# Mutating a minibinder against PTS sugar transporter subunit IIA

A histidine on a β-strand is the landmark of this binding site, with hydrophobic side chains to one side and an arginine and a lysine nearby. It belongs to the target, PTS sugar transporter subunit IIA from Eubacteriales, whose family relays phosphoryl groups during bacterial sugar uptake. The binder is a helical minibinder of 81 residues. Nobody has measured binding here: every structure and outcome is a computer prediction.

Target sequence: MMDIASVLKKDRIILDLDAKDKNEALAKLTDLLFESGALNDKDAFLGDVLSREEISTTGIGNGIAIPHGKSLSVKETTVAIGRLKNETEWESVDGKPVKLVVLLAVNEADKTGVHVKLLSNMARKLASEENCKRLLDAKDADEIIKIFGE

Starting binder: SQPEIAGFRTRVAIWKMMVEFFFESDHKQAFYDTVKEMFEELMELYERLAGETDDPDNLEFLEEAAEEMRELMEEVEEAIQ

Structure prediction before any mutation:
Amino acid sequence: MMDIASVLKKDRIILDLDAKDKNEALAKLTDLLFESGALNDKDAFLGDVLSREEISTTGIGNGIAIPHGKSLSVKETTVAIGRLKNETEWESVDGKPVKLVVLLAVNEADKTGVHVKLLSNMARKLASEENCKRLLDAKDADEIIKIFGE
Amino acid sequence: SQPEIAGFRTRVAIWKMMVEFFFESDHKQAFYDTVKEMFEELMELYERLAGETDDPDNLEFLEEAAEEMRELMEEVEEAIQ
């Protein structure tokens, strides 16, 4: 079984993210990735993420969004998770606002594909309404990691 | 049922994200395996849900999603060759 800890770190999870809109939420999560050592260039990574948001719908339903970026600025493929203090307007397949943001950061130079599979397994767990409710109700980052690791 | 339709919609959205990563990757085979597996699971789910639903709006959604998925999967298959 692949180890979820290779892509999901406690210092990349924030459960009380204060953001007025989508772009502020993404900028703060990008800052979190940068401050925790995941990015060489936060402006380049955020630029890639925002470009993708302009052309795609990243809200997947159940109050969840999976924005994503792929960049040489990403040192290692990883995830930043932010639970917003307030529901935020976000283009979503169910037309509803978002409260949990799972920001995927893909290292463009990843040669193995192992982290791709871990990220895809995380994304598949978000297809479960029960898992989404558990993530929205989680009390700390350890509980978030446990849910994704099951 | 409506929860199963919502679950299908969410999984299709996730699948489309993986297709995006496939087209952008230098490691296409790794993404292809995931995209193909999810596609097959979703098409099986689509067939079951389409056979069970009597709501015309749900049926229209399911059929449109399945057609879009087939078109994208054809593009993936062409790109991997």

The binder's first helix lies across the site, placing Thr10, Ala13 and Ile14 against the target's Ile60, and Met17 and Phe21 against the landmark, His68. From the second helix, binder Phe31 reaches target Val116. Each step mutates the baseline, meaning the best design so far, and is compared with it. All mutations are in the binder.

## Step 1: I14W

With I14W, predicted binding comes out far weaker than for the baseline. Binder Ile14, in the first helix, nestles against target Ile60 and Ala123. Tryptophan keeps these partners and adds Ile66, Met122 and Leu126, but the binder's Met17 and Glu20 both lose hold of target His68. The large ring probably takes up too much room for the rest of the helix to settle, so Ile14 stays.

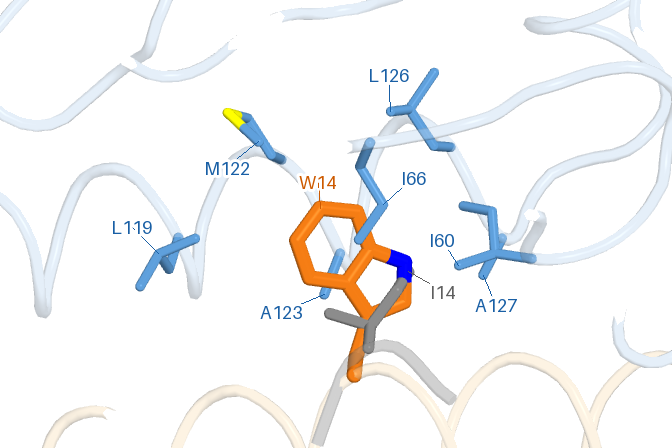
I14W near target Ile60, Ile66, Met122, Ala123 and Leu126, with the old side chain in gray, the new one in orange and target residues in blue. These views use one predicted model apiece and draw its polar contacts as dashes; the text follows the consensus of the predictions, so the two can differ.

## Step 2: R9G and E20F

When R9G and E20F are combined, modelled binding is essentially unaffected. Glycine gives up the contact between binder Arg9 and target Val93. Phenylalanine replaces Glu20's salt bridge to target Arg52 and hydrogen bond to His68 with a glancing touch on Arg52. Meanwhile, binder Thr10 and Arg11 gain contacts with target Leu126 and Ala123, which may compensate. Neither mutation is kept.

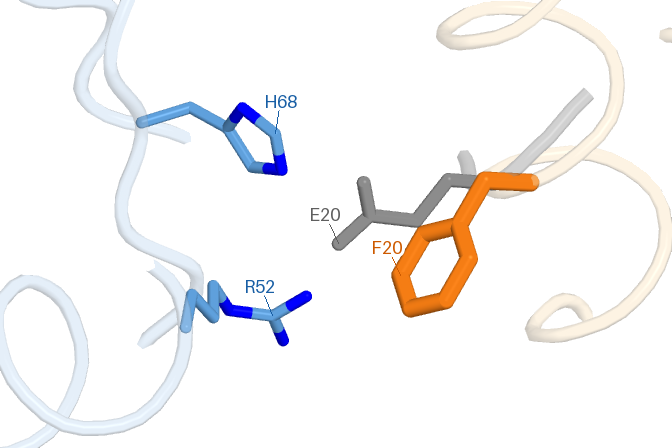
E20F with target Arg52 and His68.

## Step 3: R11N

Relative to the baseline, R11N seems to leave predicted complex formation unchanged. Binder Arg11 rests on target Ala127, which the shorter asparagine only grazes. This first-helix contact apparently contributes little, and the baseline stands.

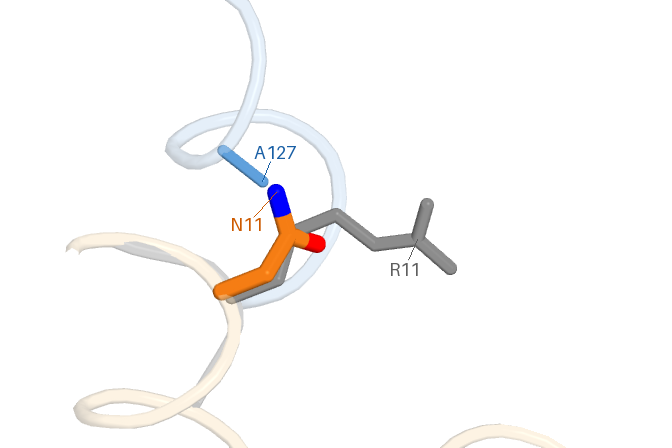
R11N beside target Ala127.

## Step 4: E24Q

For E24Q, the computed binding outlook is positive. Binder Glu24, at the end of the first helix, forms a salt bridge with target Arg52 and a backbone hydrogen bond with Lys70. Glutamine, similar in shape but neutral, keeps only a hydrogen bond to Arg52, and binder Glu20 loses its links to Arg52 and His68.

Elsewhere, binder Thr10, Arg11 and Met38 gain contacts with target Leu126, Ala123 and Ser120, respectively. A slightly different seating may outweigh the lost polar bonds, though the contacts do not establish the cause. E24Q joins the baseline.

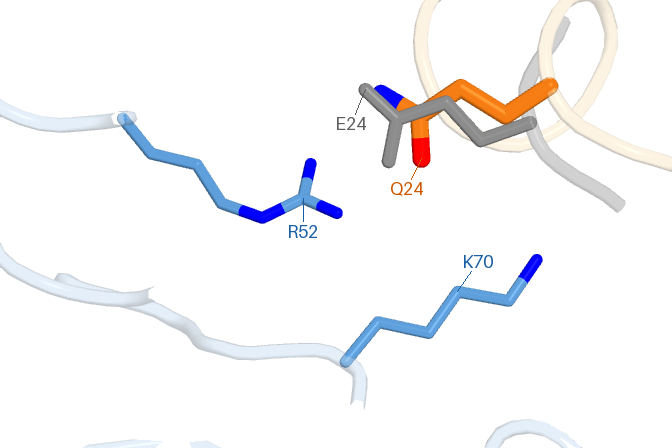
E24Q with target Arg52 and Lys70.

## Step 5: V35E

The predicted change in binding for V35E is a decrease. Binder Val35, in the second helix, has no lasting contact with the target, and glutamate merely brushes target Ser120. Yet the binder moves: its Arg11 leaves target Ala123 and Ala127, while its Ile14 picks up Leu126 and Ala127. Valine may help hold the binder's helices together, a job poorly suited to a charged group. Val35 is retained.

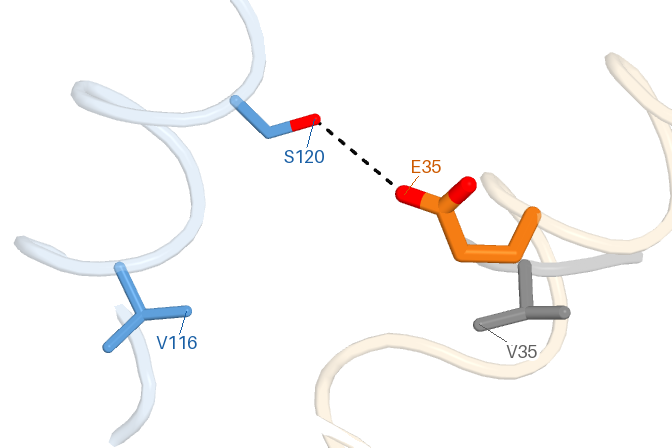
V35E near target Val116 and Ser120.

## Step 6: A30K

The likely effect of A30K is that binding gets neither stronger nor weaker. Binder Ala30, early in the second helix, sits against Thr112 in a target loop. Lysine only skims that residue and its neighbor Lys111, perhaps because its flexible chain can turn toward solvent. The baseline keeps alanine.

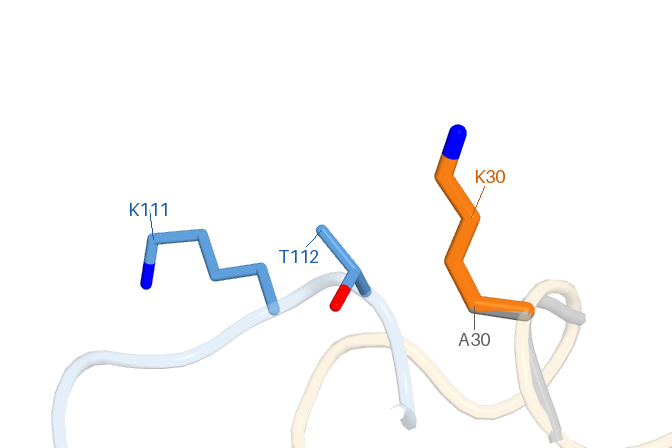
A30K beside target Lys111 and Thr112.

## Step 7: G7L and E41K

With G7L and E41K, binding is predicted to be weaker than for the baseline. In the first helix, leucine at position 7 hardly reaches target Ala127, just like glycine. In the second, neither glutamate nor lysine at position 41 holds a target contact in this comparison. Binder Glu20 regains target Arg52 and His68, while binder Ile14 trades Ile66 for Ala127. These contacts do not explain the decline or single out a culprit, and both mutations are dropped.

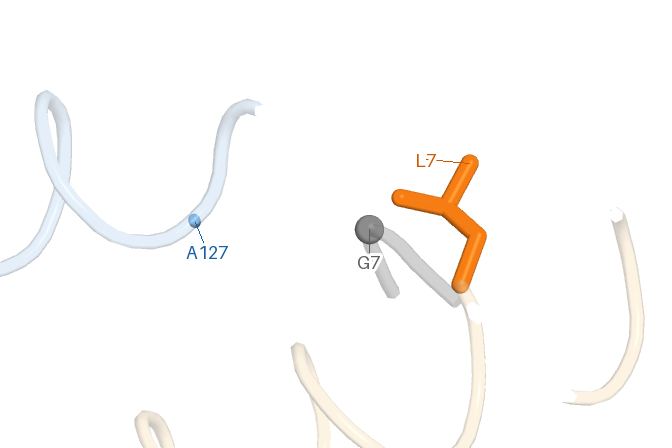
G7L next to target Ala127.

## Step 8: T10I and R11L

As for T10I with R11L, computed binding holds level. Binder Thr10 hydrogen-bonds to the backbone of target Ile60 and touches Ile60 and Leu126. Isolectric with it but lacking a hydroxyl, isoleucine loses the bond while adding target Asn62 and Ala127. Leucine at position 11 meets target Ala123 and Ala127, as arginine does. Extra nonpolar contact may offset the missing bond, but the pair is not adopted.

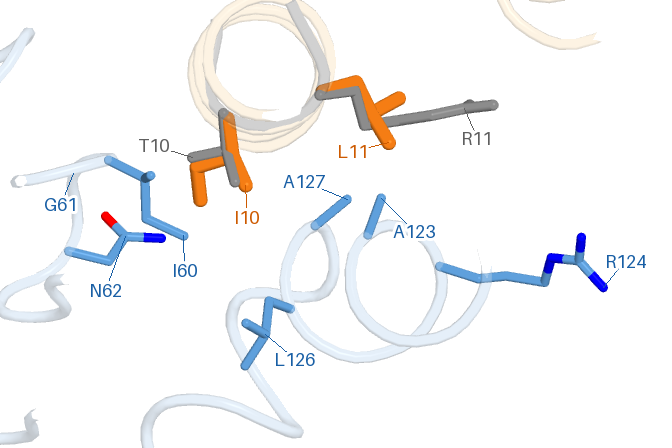
T10I and R11L among target Ile60, Asn62, Ala123, Leu126 and Ala127.

## Step 9: A13Y and Q24S

Compared with the baseline, A13Y and Q24S seem to disfavor the modelled complex. Binder Ala13 touches target Ile60, and tyrosine extends to Thr57 in the same loop, while binder Met17 loses target Thr58. Serine at position 24 hydrogen-bonds to target Lys70 in place of Arg52. The ring may crowd the loop, or serine may be a poorer fit; this step cannot separate the two. Both are discarded.

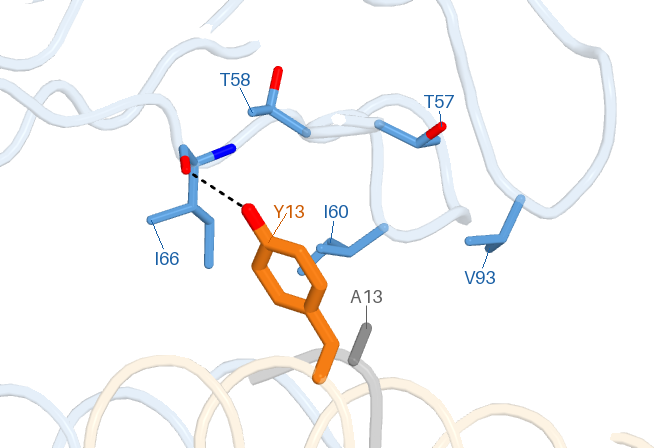
A13Y with target Thr57, Thr58 and Ile60.

## Step 10: M18F and F31L

The predicted binding outlook for M18F with F31L is strongly negative. At position 18 in the first helix, phenylalanine meets the same target residues as methionine: Val116, Leu119 and Ser120. At position 31, leucine keeps target Val116 but loses Gly113 and His115. Binder Ile14 also parts from target Leu119. A rigid ring may fit this helical surface less well than flexible methionine, or the smaller leucine may leave a gap. The baseline is unchanged.

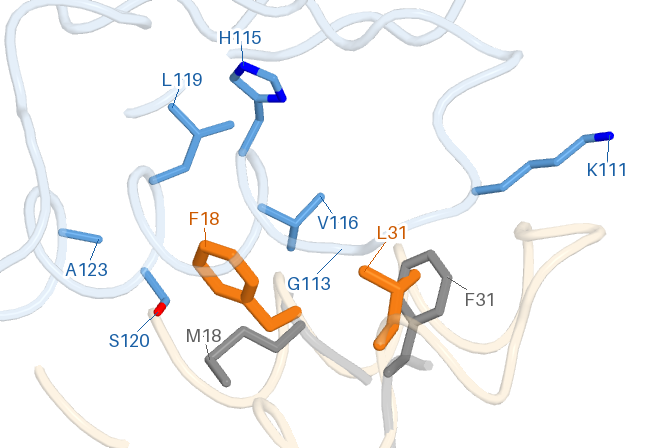
M18F and F31L with target Gly113, His115, Val116, Leu119 and Ser120.

## Step 11: I14L

For I14L, the prediction shows no real change in binding. Binder Ile14 now touches target Ile60, Ile66, Leu119 and Ala123. Leucine exchanges Ile66 and Leu119 for Leu126 and Ala127, and binder Glu20 recovers target Arg52 and His68. Taken with I14W, this suggests that size matters more here than branching. Isoleucine remains.

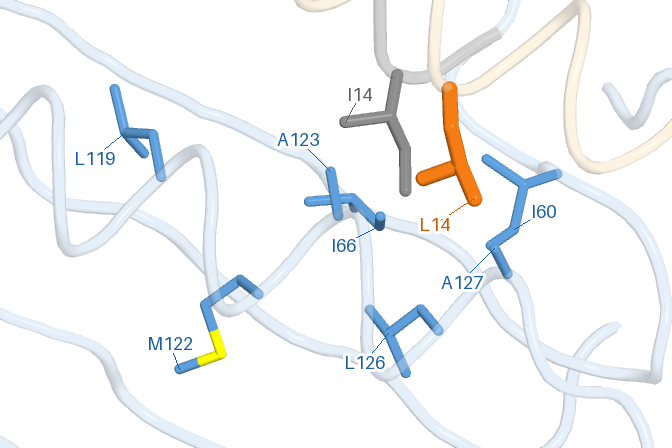
I14L among target Ile60, Ile66, Leu119, Ala123, Leu126 and Ala127.

## Step 12: F31L and D57E

The expected effect of F31L with D57E is that binding gets stronger. Leucine at position 31 holds target Gly113 and Val116, giving up only His115. Binder position 57, in the third helix, stays clear of the target with either acid. Binder Glu20 regains its salt bridge to target Arg52 as Gln24 loses its hydrogen bond there.

The contacts offer no clear reason for the gain, and neither mutation can be credited alone. Since leucine is acceptable here, M18F becomes the likelier suspect in step 10. Both F31L and D57E enter the baseline.

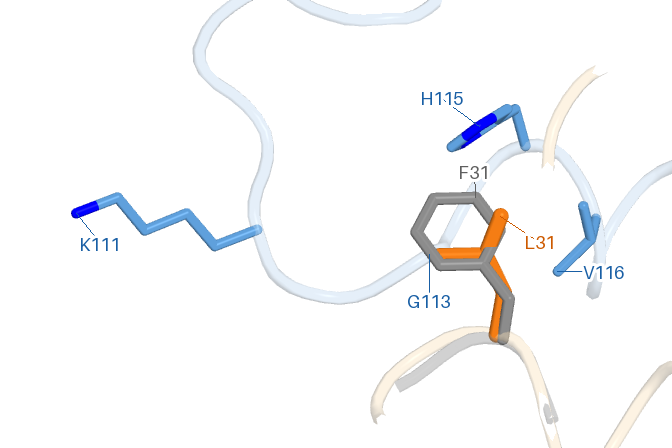
F31L with target Gly113, His115 and Val116.

## Step 13: R9Q

With R9Q, computed binding comes out about equal to the baseline. Glutamine preserves binder Arg9's contact with target Val93 and adds a hydrogen bond to its backbone. A bond at this edge of the site may be worth little more than the bonds to water it replaces. Arg9 stays.

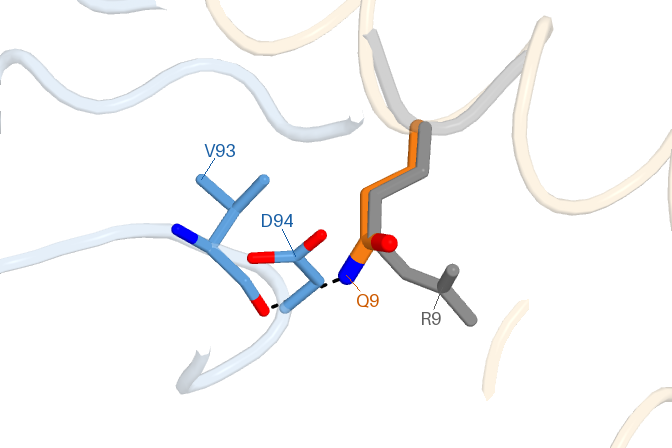
R9Q near target Val93 and Asp94.

## Step 14: P3D and Q24E

In the case of P3D with Q24E, predicted binding is largely unaffected. Binder Pro3 grazes target Glu129, and aspartate brings a second negative charge close to it. Binder Gln24 now only brushes target Lys70, whereas glutamate restores the salt bridge to Arg52. Binder Phe21 trades target Leu104 for Lys70. Repulsion and attraction might cancel, or both might be minor. Neither mutation is carried forward.

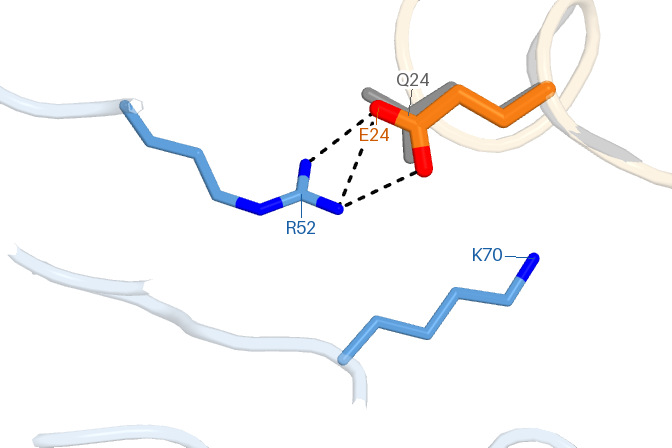
Q24E with target Arg52 and Lys70.

## Step 15: T10Y and H27E

Relative to the baseline, T10Y and H27E are predicted to strongly disfavor complex formation. Tyrosine at position 10 loses threonine's hydrogen bond to the backbone of target Ile60, makes one to the backbone of Leu126, and spreads to Gly61, Asn62, Ile64 and Cys132. In the binder's loop, glutamate keeps only a faint version of His27's contact with target Lys111.

The binder is repositioned, and its Ile14 leaves target Ile66 and Leu119. Tyrosine plausibly acts as a wedge, although H27E may share the blame. Both are set aside.

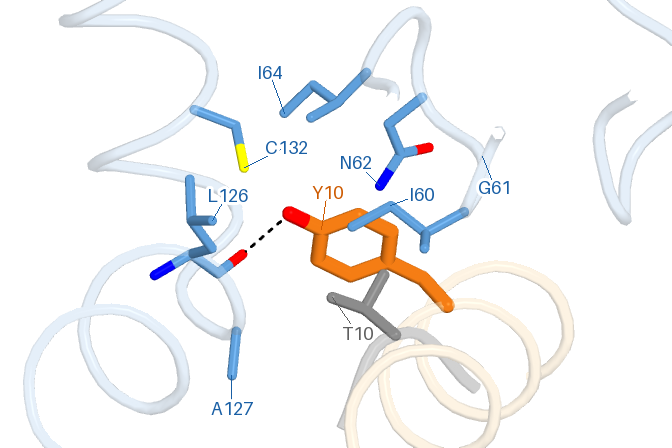
T10Y among target Ile60, Gly61, Asn62, Ile64, Leu126, Ala127 and Cys132.

## Step 16: R9Q and Q24E

For R9Q with Q24E, the modelled binding outlook is neutral. Binder Gln9 again hydrogen-bonds to the backbone of target Val93, while Glu24 pairs with target Arg52 and leans on Lys70. Binder Phe21 again swaps target Leu104 for Lys70. Because R9Q alone is neutral, Q24E appears neutral too, so glutamine's advantage in step 4 probably depends on the surrounding sequence. The baseline stands.

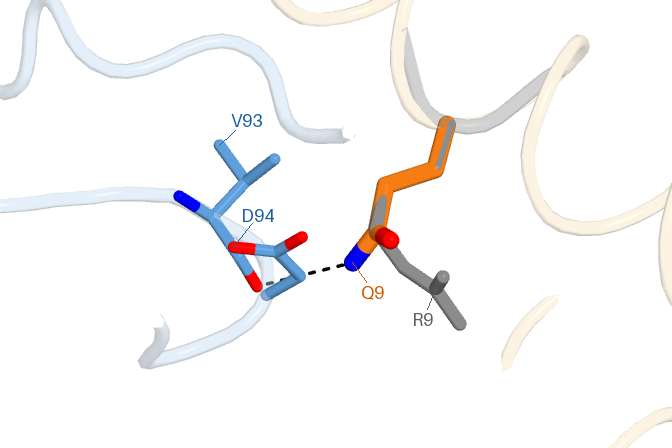
R9Q beside target Val93 and Asp94.

## Step 17: E20D

The computed change in binding for E20D is negligible. Binder Glu20 lies against target Arg52 and forms a salt bridge with it, whereas the shorter aspartate falls out of contact. Binder Gln24 takes up a hydrogen bond to Arg52, which may make up the difference. Glu20 is kept.

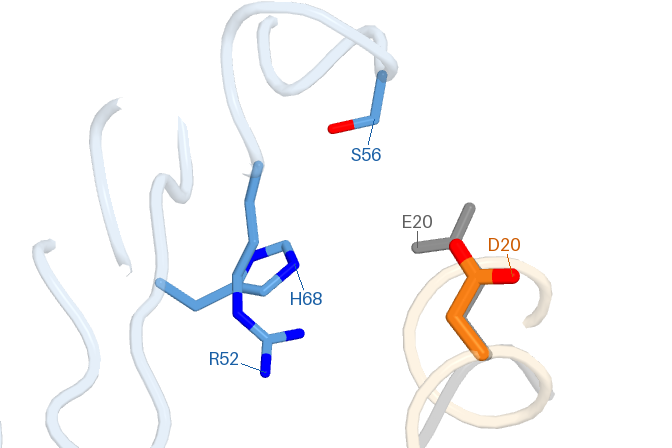
E20D near target Arg52, Ser56 and His68.

## The resulting design

The best design is the baseline from step 12, carrying E24Q, F31L and D57E. It is predicted to bind far better than the starting binder, and its interface is modelled with confidence.

Final binder: SQPEIAGFRTRVAIWKMMVEFFFQSDHKQALYDTVKEMFEELMELYERLAGETDDPENLEFLEEAAEEMRELMEEVEEAIQ

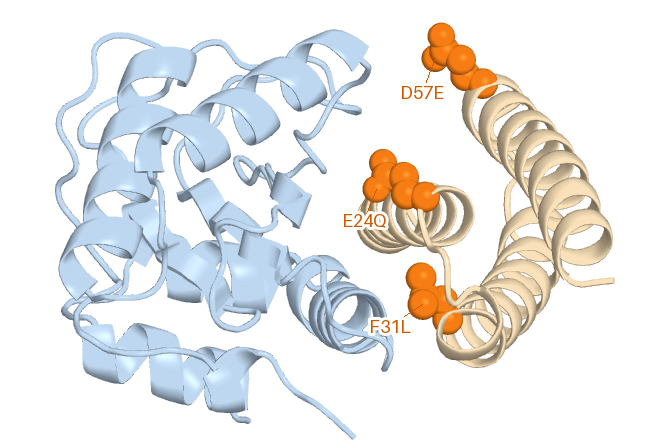
The whole final complex, with the target in pale blue, the binder in pale orange and side chains that differ from the start as orange spheres.

## What this target wants from a binder

The predictions favor a largely nonpolar face on the binder's first helix. Position 14 suits a medium aliphatic side chain, isoleucine or leucine, between target Ile60 and Ala123. Position 10 works with a compact residue such as threonine, which bonds to the backbone of target Ile60, and the best design keeps alanine at 13 and methionine at 18. Binder Met17 and Phe21 cover target His68, with Phe21 also reaching Leu104, Val106, His115 and Leu119, though neither is mutated here.

In the binder's second helix, the favored design sets Leu31 and Thr34 against target Val116, Met38 against Ser120 and Ala123, and Glu41 in a salt bridge with Arg124. The rim is more forgiving: binder positions 9, 11, 20 and 30 accept substitutions with little predicted effect. Target Arg52 can pair with binder position 20 or 24, but an extra salt bridge there brings no predicted gain.

The predictions argue against tryptophan at binder position 14 and glutamate at 35. Aromatic rings at 10, 13 and 18 also warrant caution, although each is seen only alongside another mutation. Overall, the modelled site favors side chains that fit the available space over larger ones that touch more of the target.